# A nanobody interface on a cupin domain from Symbiobacterium thermophilum

The target is a cupin type-2 domain-containing protein from *Symbiobacterium thermophilum*. The site lies across several strands and their adjoining loops, and the binder is a nanobody (VHH) of 120 residues.

Target sequence, possibly one domain of the protein: MQVQLIRSPKPTADGVSVEMIHSCQDMRVLLIQLSPGGEVPLATSSSSVSLQVVSGRCELVAGCEWVAAAAGTIWFYPPGEPFGVRATGEPATVLATYAPRP

Starting nanobody: QVQLQESGGGLVQAGGSLRLSCAASGSIKRVFVTDWDRQAPGKQRELVATIDSYGNIEYADSVKGRFTISRDNAKNTVYLQMNSLKPEDTAVYYCNAEILTSRGILKPYWGQGTQVTVSS

This is the structural model for those sequences.
């Protein structure tokens, strides 16, 4: 069993930070911090992906469209389904989990 | 377009050392997370070491204390220093990285692999 201390990463000049919280054979967990206007552009993975909105408001991809999401939601993407995260009017924190490790 | 290229593999005696390099080239905006994996004949691919752009590092238990991952941001290169090598470290070593391209696509990229052979 491992316990990781989650530290608040600072946004970079790009308005986004991606920090590895945990990675092993079976999973990867990334902490994504977005400043207003920041974006993780549309992406795909060979793994199943979940995106949990931990704080703030953002938009996530649903099919072909960006859809509003707020803290307390979790979204699941099967392998190959496009996903993305962007913050519009306020900062957002998103926890991305990949299973298995990508 | 983005490419990862491993180098530094070869044949070495048990107890020896090798340093692997993973160089990223192409239209790269940001490299976030880089892994070294390995796959031995007849075995599944396994994680060896991981480093992110903030310096957070994870190692597999089997290599802790013997292997060191590091990065050189000026060269877009990640290294794996492998010390006290054992025959069971024999494998093809792969790097992969989560890369944000200049076209705005964030996805993993893989290298072609480099063979490491540790003789007894």
């Amino acid at each position: 069993m491992q316990v990781q201390l989650i530290r608040s990463p600072k946004p970079t000049a790009d308005g986004v930070s991606v920090e590895m919280i945990h990675s092993c054979q079976d999973m990867r967990v990334l902490l994504i911090q977005l400043s207003p206007g920041g974006e993780v552009p549309l992406a795909t993975s060979s793994s199943s992906v979940s995106l949990q909105v931990v704080s703030g408001r953002c938009e996530l991809v649903a099919g072909c469209e960006w859809v509003a999401a707020a803290a307390g939601t979790i979204w699941f993407y099967p392998p190959g389904e496009p996903f993305g995260v962007r913050a519009t009017g306020e900062p957002a924190t998103v926890l991305a989990t990949y299973a298995p490790r990508p | 377009q983005v490419q990862l290229q491993e180098s530094g593999g070869g044949l070495v005696q048990a107890g020896g050392s090798l340093r692997l390099s993973c160089a990223a080239s192409g239209s790269i905006k940001r490299v976030f997370v880089t892994d070294w994996d390995r796959q031995a004949p007849g075995k599944q691919r396994e994680l060896v070491a991981t480093i992110d752009s903030y310096g957070n590092i994870e190692y597999a238990d089997s290599v802790k204390g013997r292997f060191t991952i590091s990065r050189d941001n000026a060269k877009n290169t990640v290294y794996l220093q492998m010390n006290s090598l054992k025959p069971e470290d024999t494998a093809v070593y792969y790097c992969n990285a989560e890369i944000l391209t200049s076209r705005g696509i964030l996805k993993p990229y893989w290298g072609q692999g480099t063979q490491v052979t540790v003789s007894s």

Numbering is sequential along each chain and follows no antibody scheme. All structures, and every gain, loss or retention of binding, are computed rather than measured. Each trial modifies the current lead, the best design so far, and is compared with it.

## CDR2 and the neighbouring salt bridges

Trial 1 makes the substitution Glu58Asp in CDR2, which is expected to weaken binding. Glu58 rests against the target's Met20, whereas aspartate only grazes the target's Ser23. Since the charge is preserved, the likely cost is the reach lost with one methylene group.

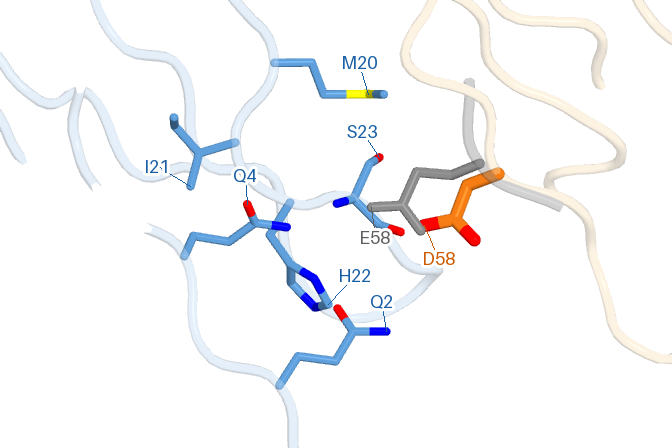
Glu58Asp, with the old side chain in gray, the new one in orange, and target residues including Met20, His22 and Ser23 in blue. Only one of the repeated predictions is pictured each time, with dashes for its possible hydrogen bonds; the discussion ignores those that don't recur across predictions.

Trial 2 combines Ser53Trp, Tyr54Arg and Asn56Arg, and its predicted affinity is far lower than the current lead's. Originally, Ser53 brushes the target's Val18, while Tyr54 lies against its Glu19 and Asn56 hydrogen-bonds to that glutamate. Arginines might seem suited to an acidic neighbour, but the variant cannot be placed reliably, and no single substitution can be blamed.

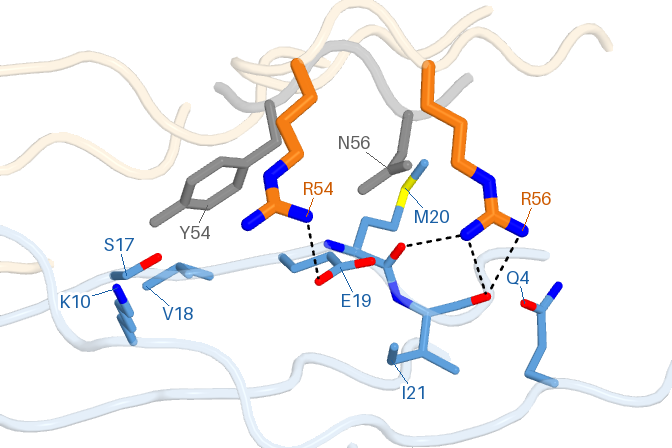
Tyr54Arg and Asn56Arg beside target residues Val18, Glu19 and Met20.

With Asp52Lys in trial 3, modelled binding falls sharply. In CDR2, Asp52 sits against the target's Met20 and hydrogen-bonds to its backbone. Lysine is longer and cannot accept such a bond, which may explain why no dependable binding geometry emerges.

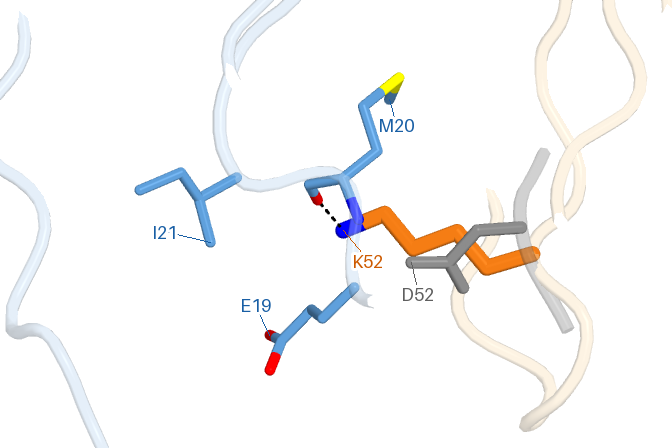
Asp52Lys with target residues Glu19, Met20 and Ile21.

Trial 4 introduces Asp35Gly in CDR1 and is predicted to weaken binding. Asp35 forms salt bridges with the target's Arg28 and Arg101. The variant's placement is uncertain, but glycine has no side chain to offer either arginine, so lost charge pairing is the probable cause.

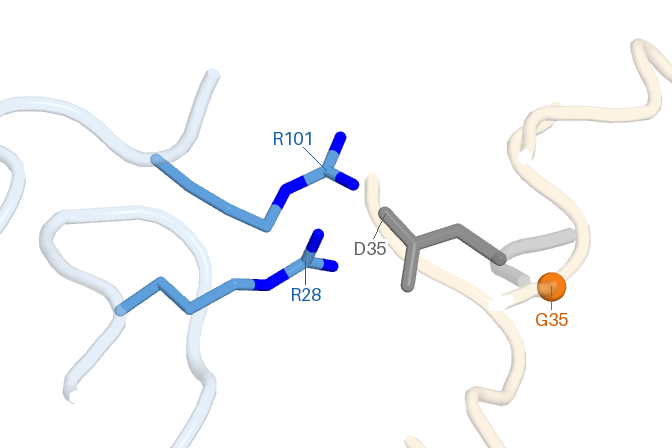
Asp35Gly with target residues Arg28 and Arg101.

For trial 5, carrying Asp52Ile, Tyr54His and Ile57Tyr, computed affinity is lower. The substitutions remove the aspartate that bonds to the target's Met20 backbone, shrink the ring beside its Glu19, and enlarge a residue that scarcely reaches Met20. Without a trustworthy model of the complex, their effects cannot be separated.

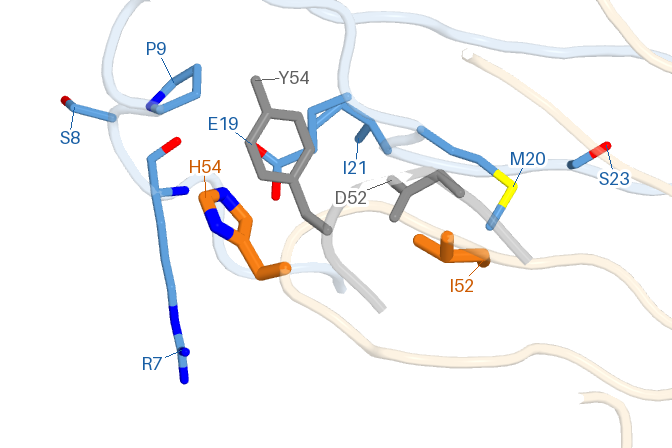
Tyr54His and Asp52Ile, laid onto the earlier design's pose, near target residues Glu19, Met20 and Ile21.

After Asp52Leu in trial 6, predicted binding drops steeply. Leucine resembles aspartate in shape and could in principle lie against the target's Met20, yet the variant has no well-defined pose. Hydrophobic contact apparently cannot replace the backbone hydrogen bond. The starting design remains the current lead.

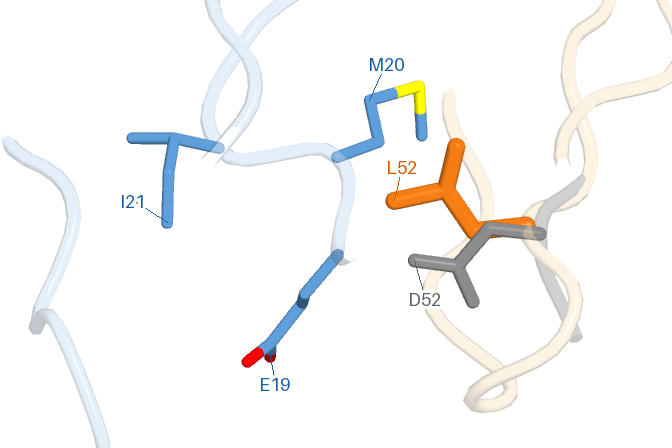
Asp52Leu, overlaid on the earlier design's pose, with target residues Glu19, Met20 and Ile21.

## The CDR loops along the target's Asp14 to His22

Trial 7 brings together Lys29Arg and Val33Ile in CDR1 and Lys107Glu in CDR3, and is expected to strengthen binding. Arg29 settles against the target's Asp14, which lysine hardly reached, and residue 33 exchanges the target's Met20 for its Leu30. Residue 107 has no persistent contact before or after, although the binder's adjacent Leu106 now meets the target's Val40. Both an arginine beside an acid and a larger aliphatic group beside a leucine are plausible contributors, but neither is tested alone. All three substitutions are carried forward.

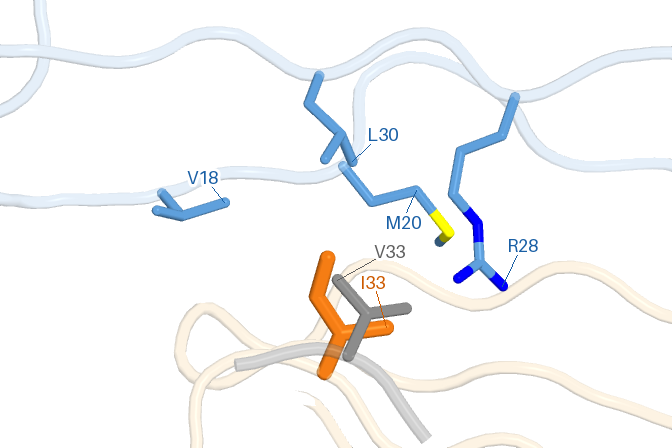
Val33Ile among target residues Val18, Met20, Arg28 and Leu30.

The Asp52Ser variant of trial 8 has far lower predicted affinity. In the current lead, Asp52 lies close to the target's Glu19, so removing its charge might relieve repulsion. Instead, the complex can no longer be modelled with confidence, suggesting that the aspartate's hold on the target's Met20 backbone outweighs that penalty.

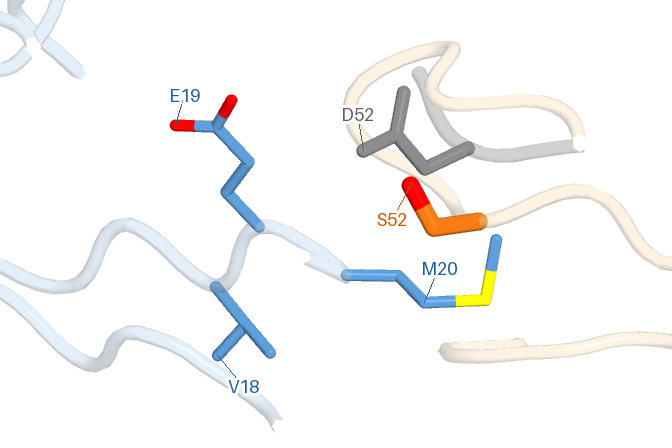
Asp52Ser with target residues Val18, Glu19 and Met20.

With Leu100Arg in trial 9, modelled binding stays about level. This CDR3 residue keeps its contact with the target's Asp14 and adds a hydrogen bond to that residue's backbone. However, the binder's Arg29 loses Asp14, and its Leu106 loses the target's Val40. The changes appear to cancel, and the substitution is not kept.

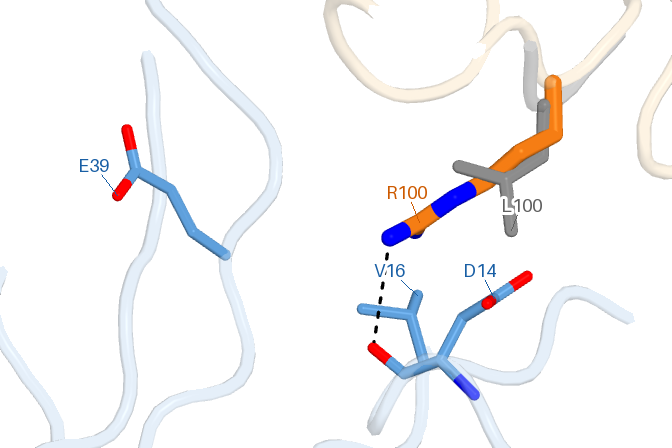
Leu100Arg with target residues Asp14, Val16 and Glu39.

Trial 10, Glu58Ile, is expected to leave binding essentially unchanged. Isoleucine still reaches the target's Met20 but gives up the hydrogen bond that Glu58 now makes to its His22. The nanobody also shifts: its Phe32 leaves the target's Ser17 and Val18 for Pro41, its Tyr54 and Asn56 engage Val18, and its Arg29 leaves Asp14. Charge at position 58 thus seems dispensable, although the movement complicates that reading. The current lead keeps glutamate.

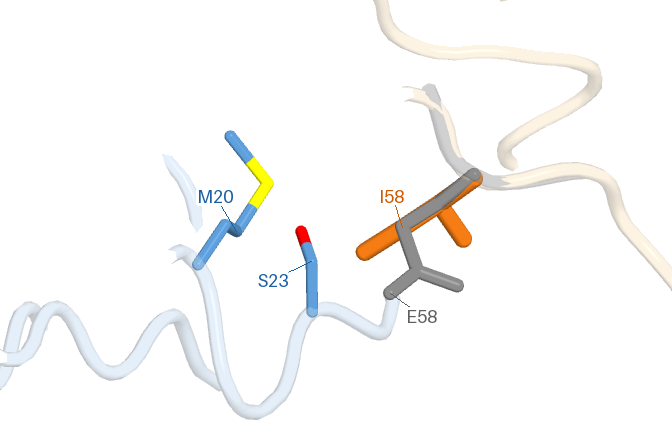
Glu58Ile, with the old binder laid onto the new pose, beside target residues Met20 and Ser23.

For Tyr54Trp in trial 11, computed affinity is higher. Tryptophan retains tyrosine's contact with the target's Glu19, extends to its Lys10 and Pro11, and hydrogen-bonds to its Val18 backbone. The indole probably helps by combining a broader surface with an NH donor. Elsewhere, the binder's Leu47 gains the target's Ser23, its Leu100 moves from Asp14 to Ala13, and its Leu106 parts from Val40. Trp54 joins the current lead.

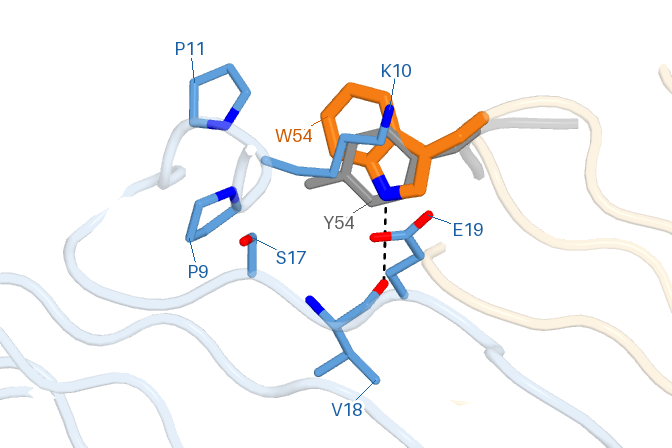
Tyr54Trp with target residues including Lys10, Pro11, Val18 and Glu19.

After Glu98Leu in trial 12, predicted binding rises. This CDR3 glutamate has no stable partner on the target, whereas leucine lies against the target's Val18, a nonpolar pairing that plausibly explains the gain. The binder's Leu100 also regains the target's Asp14. The improvement comes despite the binder's Arg29 losing a salt bridge to Asp14, its Ile33 losing Val18 and its Trp54 losing Pro11. Leu98 is retained.

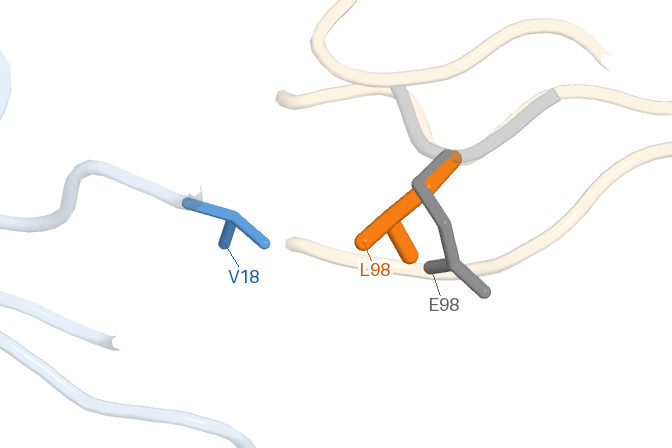
Glu98Leu beside the target's Val18.

Trial 13 makes Phe32Asn in CDR1, which is predicted to weaken binding. Phenylalanine covers the target's Ser17 and Val18, while asparagine keeps only Val18. The binder's Arg30 gains a hydrogen bond to the target's Val16 backbone, but its Glu58, Leu98 and Leu100 lose the target's Met20, Val18 and Val16, respectively. The aromatic ring may therefore support packing beyond its own contacts.

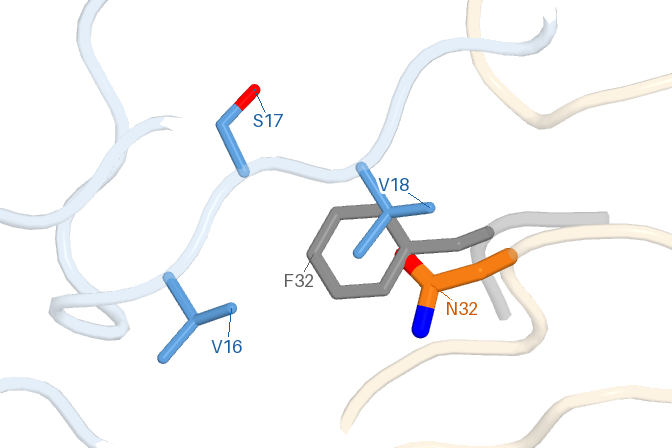
Phe32Asn with target residues Val16, Ser17 and Val18.

## The target's Met20 and its flanking surfaces

The Thr50Asn variant of trial 14 has much lower computed affinity. Both side chains at this CDR2 position touch the target's Met20, but the hydrogen bond switches from the target's Arg28 to its Ser23. The binder's Ile33 gains Met20, while its Leu47 loses Ser23 and its Glu58 loses Met20. Threonine's compact shape and hydroxyl seem to suit a spot where another polar group disturbs its neighbours.

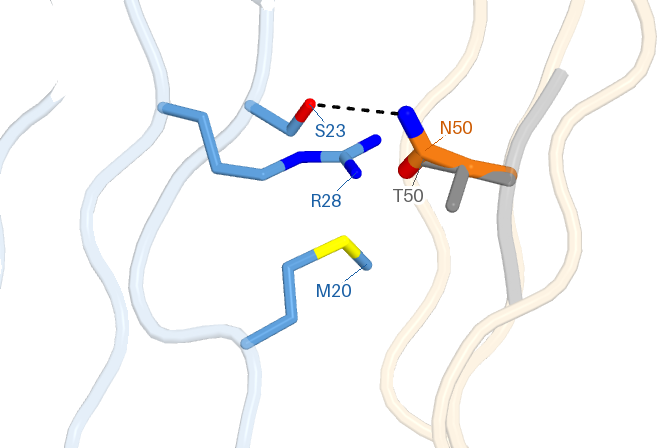
Thr50Asn with target residues Met20, Ser23 and Arg28.

Trial 15 applies Glu58Asp to the current lead, and modelled binding falls sharply. Aspartate keeps contact with the target's Met20 this time, but trades the hydrogen bond to its His22 for one to its Ser23 backbone. Because isoleucine also forgoes His22 and is tolerated in an earlier lead, that loss alone is an insufficient explanation. A carboxylate on a shorter arm may be poorly placed, although the contacts do not account for the size of the drop.

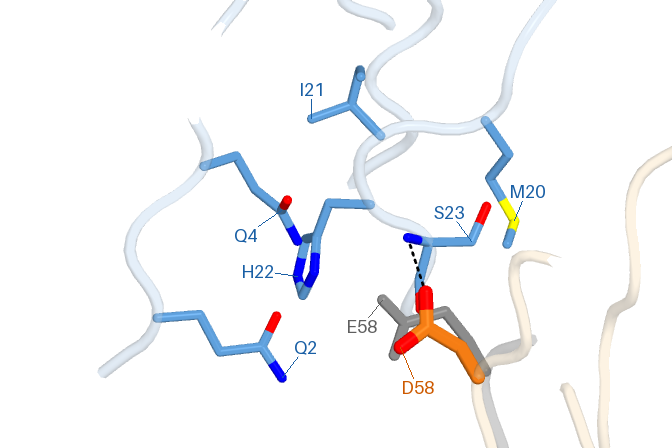
Glu58Asp near target residues Met20, Ile21, His22 and Ser23.

Trial 16, Asn56Phe, is expected to weaken binding greatly. The ring spreads over the target's Met20, Ile21 and His22, and the hydrogen bond to its Glu19 disappears. The binder's Ile33 gains Met20, but its Glu58 loses both Met20 and His22, and its Leu47 loses Ser23. Phenylalanine appears to take surface from a neighbour while sacrificing a polar bond.

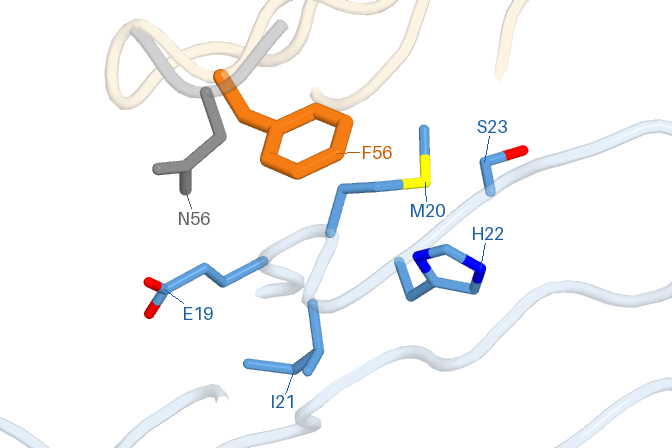
Asn56Phe along the target's Glu19 to Ser23.

For trial 17, combining Asp35Thr, Glu58His and Leu106Phe, predicted affinity is far lower. The original residues engage separate parts of the target: Asp35 pairs with Arg28 and Arg101, Glu58 meets Met20 and His22, and Leu106 now lies among Val16, Val18 and Val40. The variant has no reliable pose. Losing the salt bridges is a reasonable suspect given Asp35Gly, but the other substitutions may contribute.

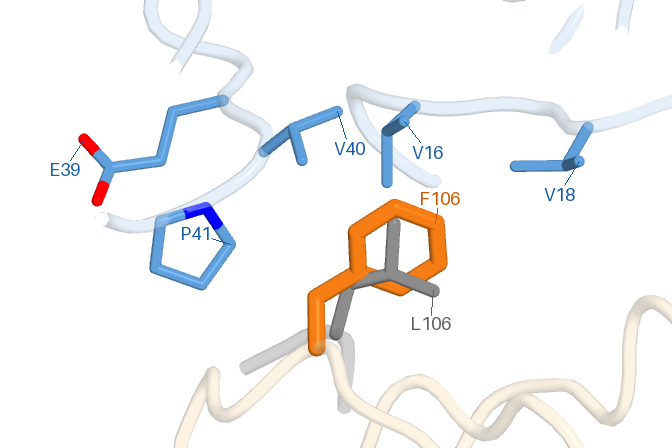
Leu106Phe, laid onto the earlier design's pose, near target residues Val16, Val18 and Val40.

With Asp52Asn, Asn56Lys and Ile105Leu in trial 18, computed binding drops steeply. The first two alter the binder's hydrogen-bonding groups at the target's Met20 backbone and Glu19, while Ile105 in CDR3 has no lasting target contact. The variant's placement is again uncertain. The result agrees with earlier substitutions at positions 52 and 56 without isolating either.

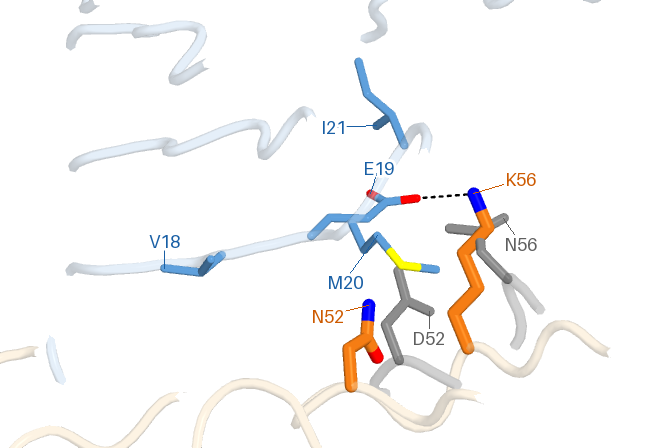
Asn56Lys and Asp52Asn along the target's Val18 to Ile21.

## The interface as a whole

The best design is the one from trial 12, carrying Lys29Arg, Val33Ile, Tyr54Trp, Glu98Leu and Lys107Glu. It is predicted to bind far better than the starting nanobody, and its interface is modelled with confidence.

Final sequence: QVQLQESGGGLVQAGGSLRLSCAASGSIRRVFITDWDRQAPGKQRELVATIDSWGNIEYADSVKGRFTISRDNAKNTVYLQMNSLKPEDTAVYYCNALILTSRGILEPYWGQGTQVTVSS

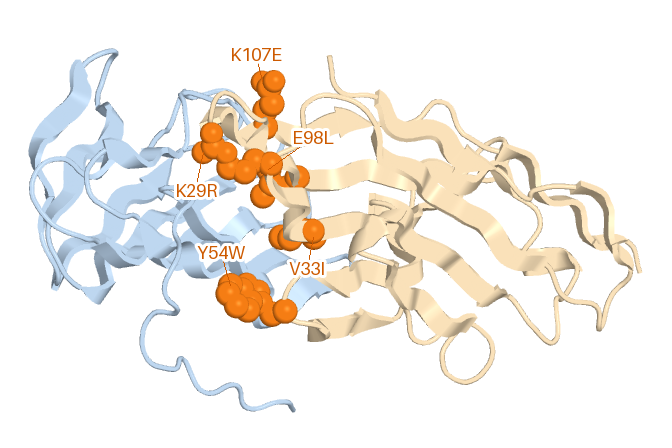
The whole final complex, with the target in pale blue, the binder in pale orange, and side chains that differ from the start as orange spheres.

The predictions favor a binder that meets the target's Glu19, Met20, Arg28 and Arg101 with compact polar side chains. On the nanobody, Asp52 bonds to the Met20 backbone, Thr50 to Arg28 and Asn56 to Glu19, while Asp35 pairs with both arginines. Its framework residues Asp37, Arg45 and Leu47 add contacts around the target's Gln25 and Arg101, although their importance is untested.

Around this centre, the predictions favor aromatic and aliphatic groups facing the target's Val18: Phe32, Trp54 and Leu98. The binder's Arg29, Ile33 and Glu107 are supported only as a set. Position 58 accepts glutamate or isoleucine, and position 100 leucine or arginine. The changes predicted to be worth avoiding are replacing Asp52 or Asp35, shortening Glu58 to aspartate, putting asparagine at position 32 or 50, and placing a bulky ring at position 56.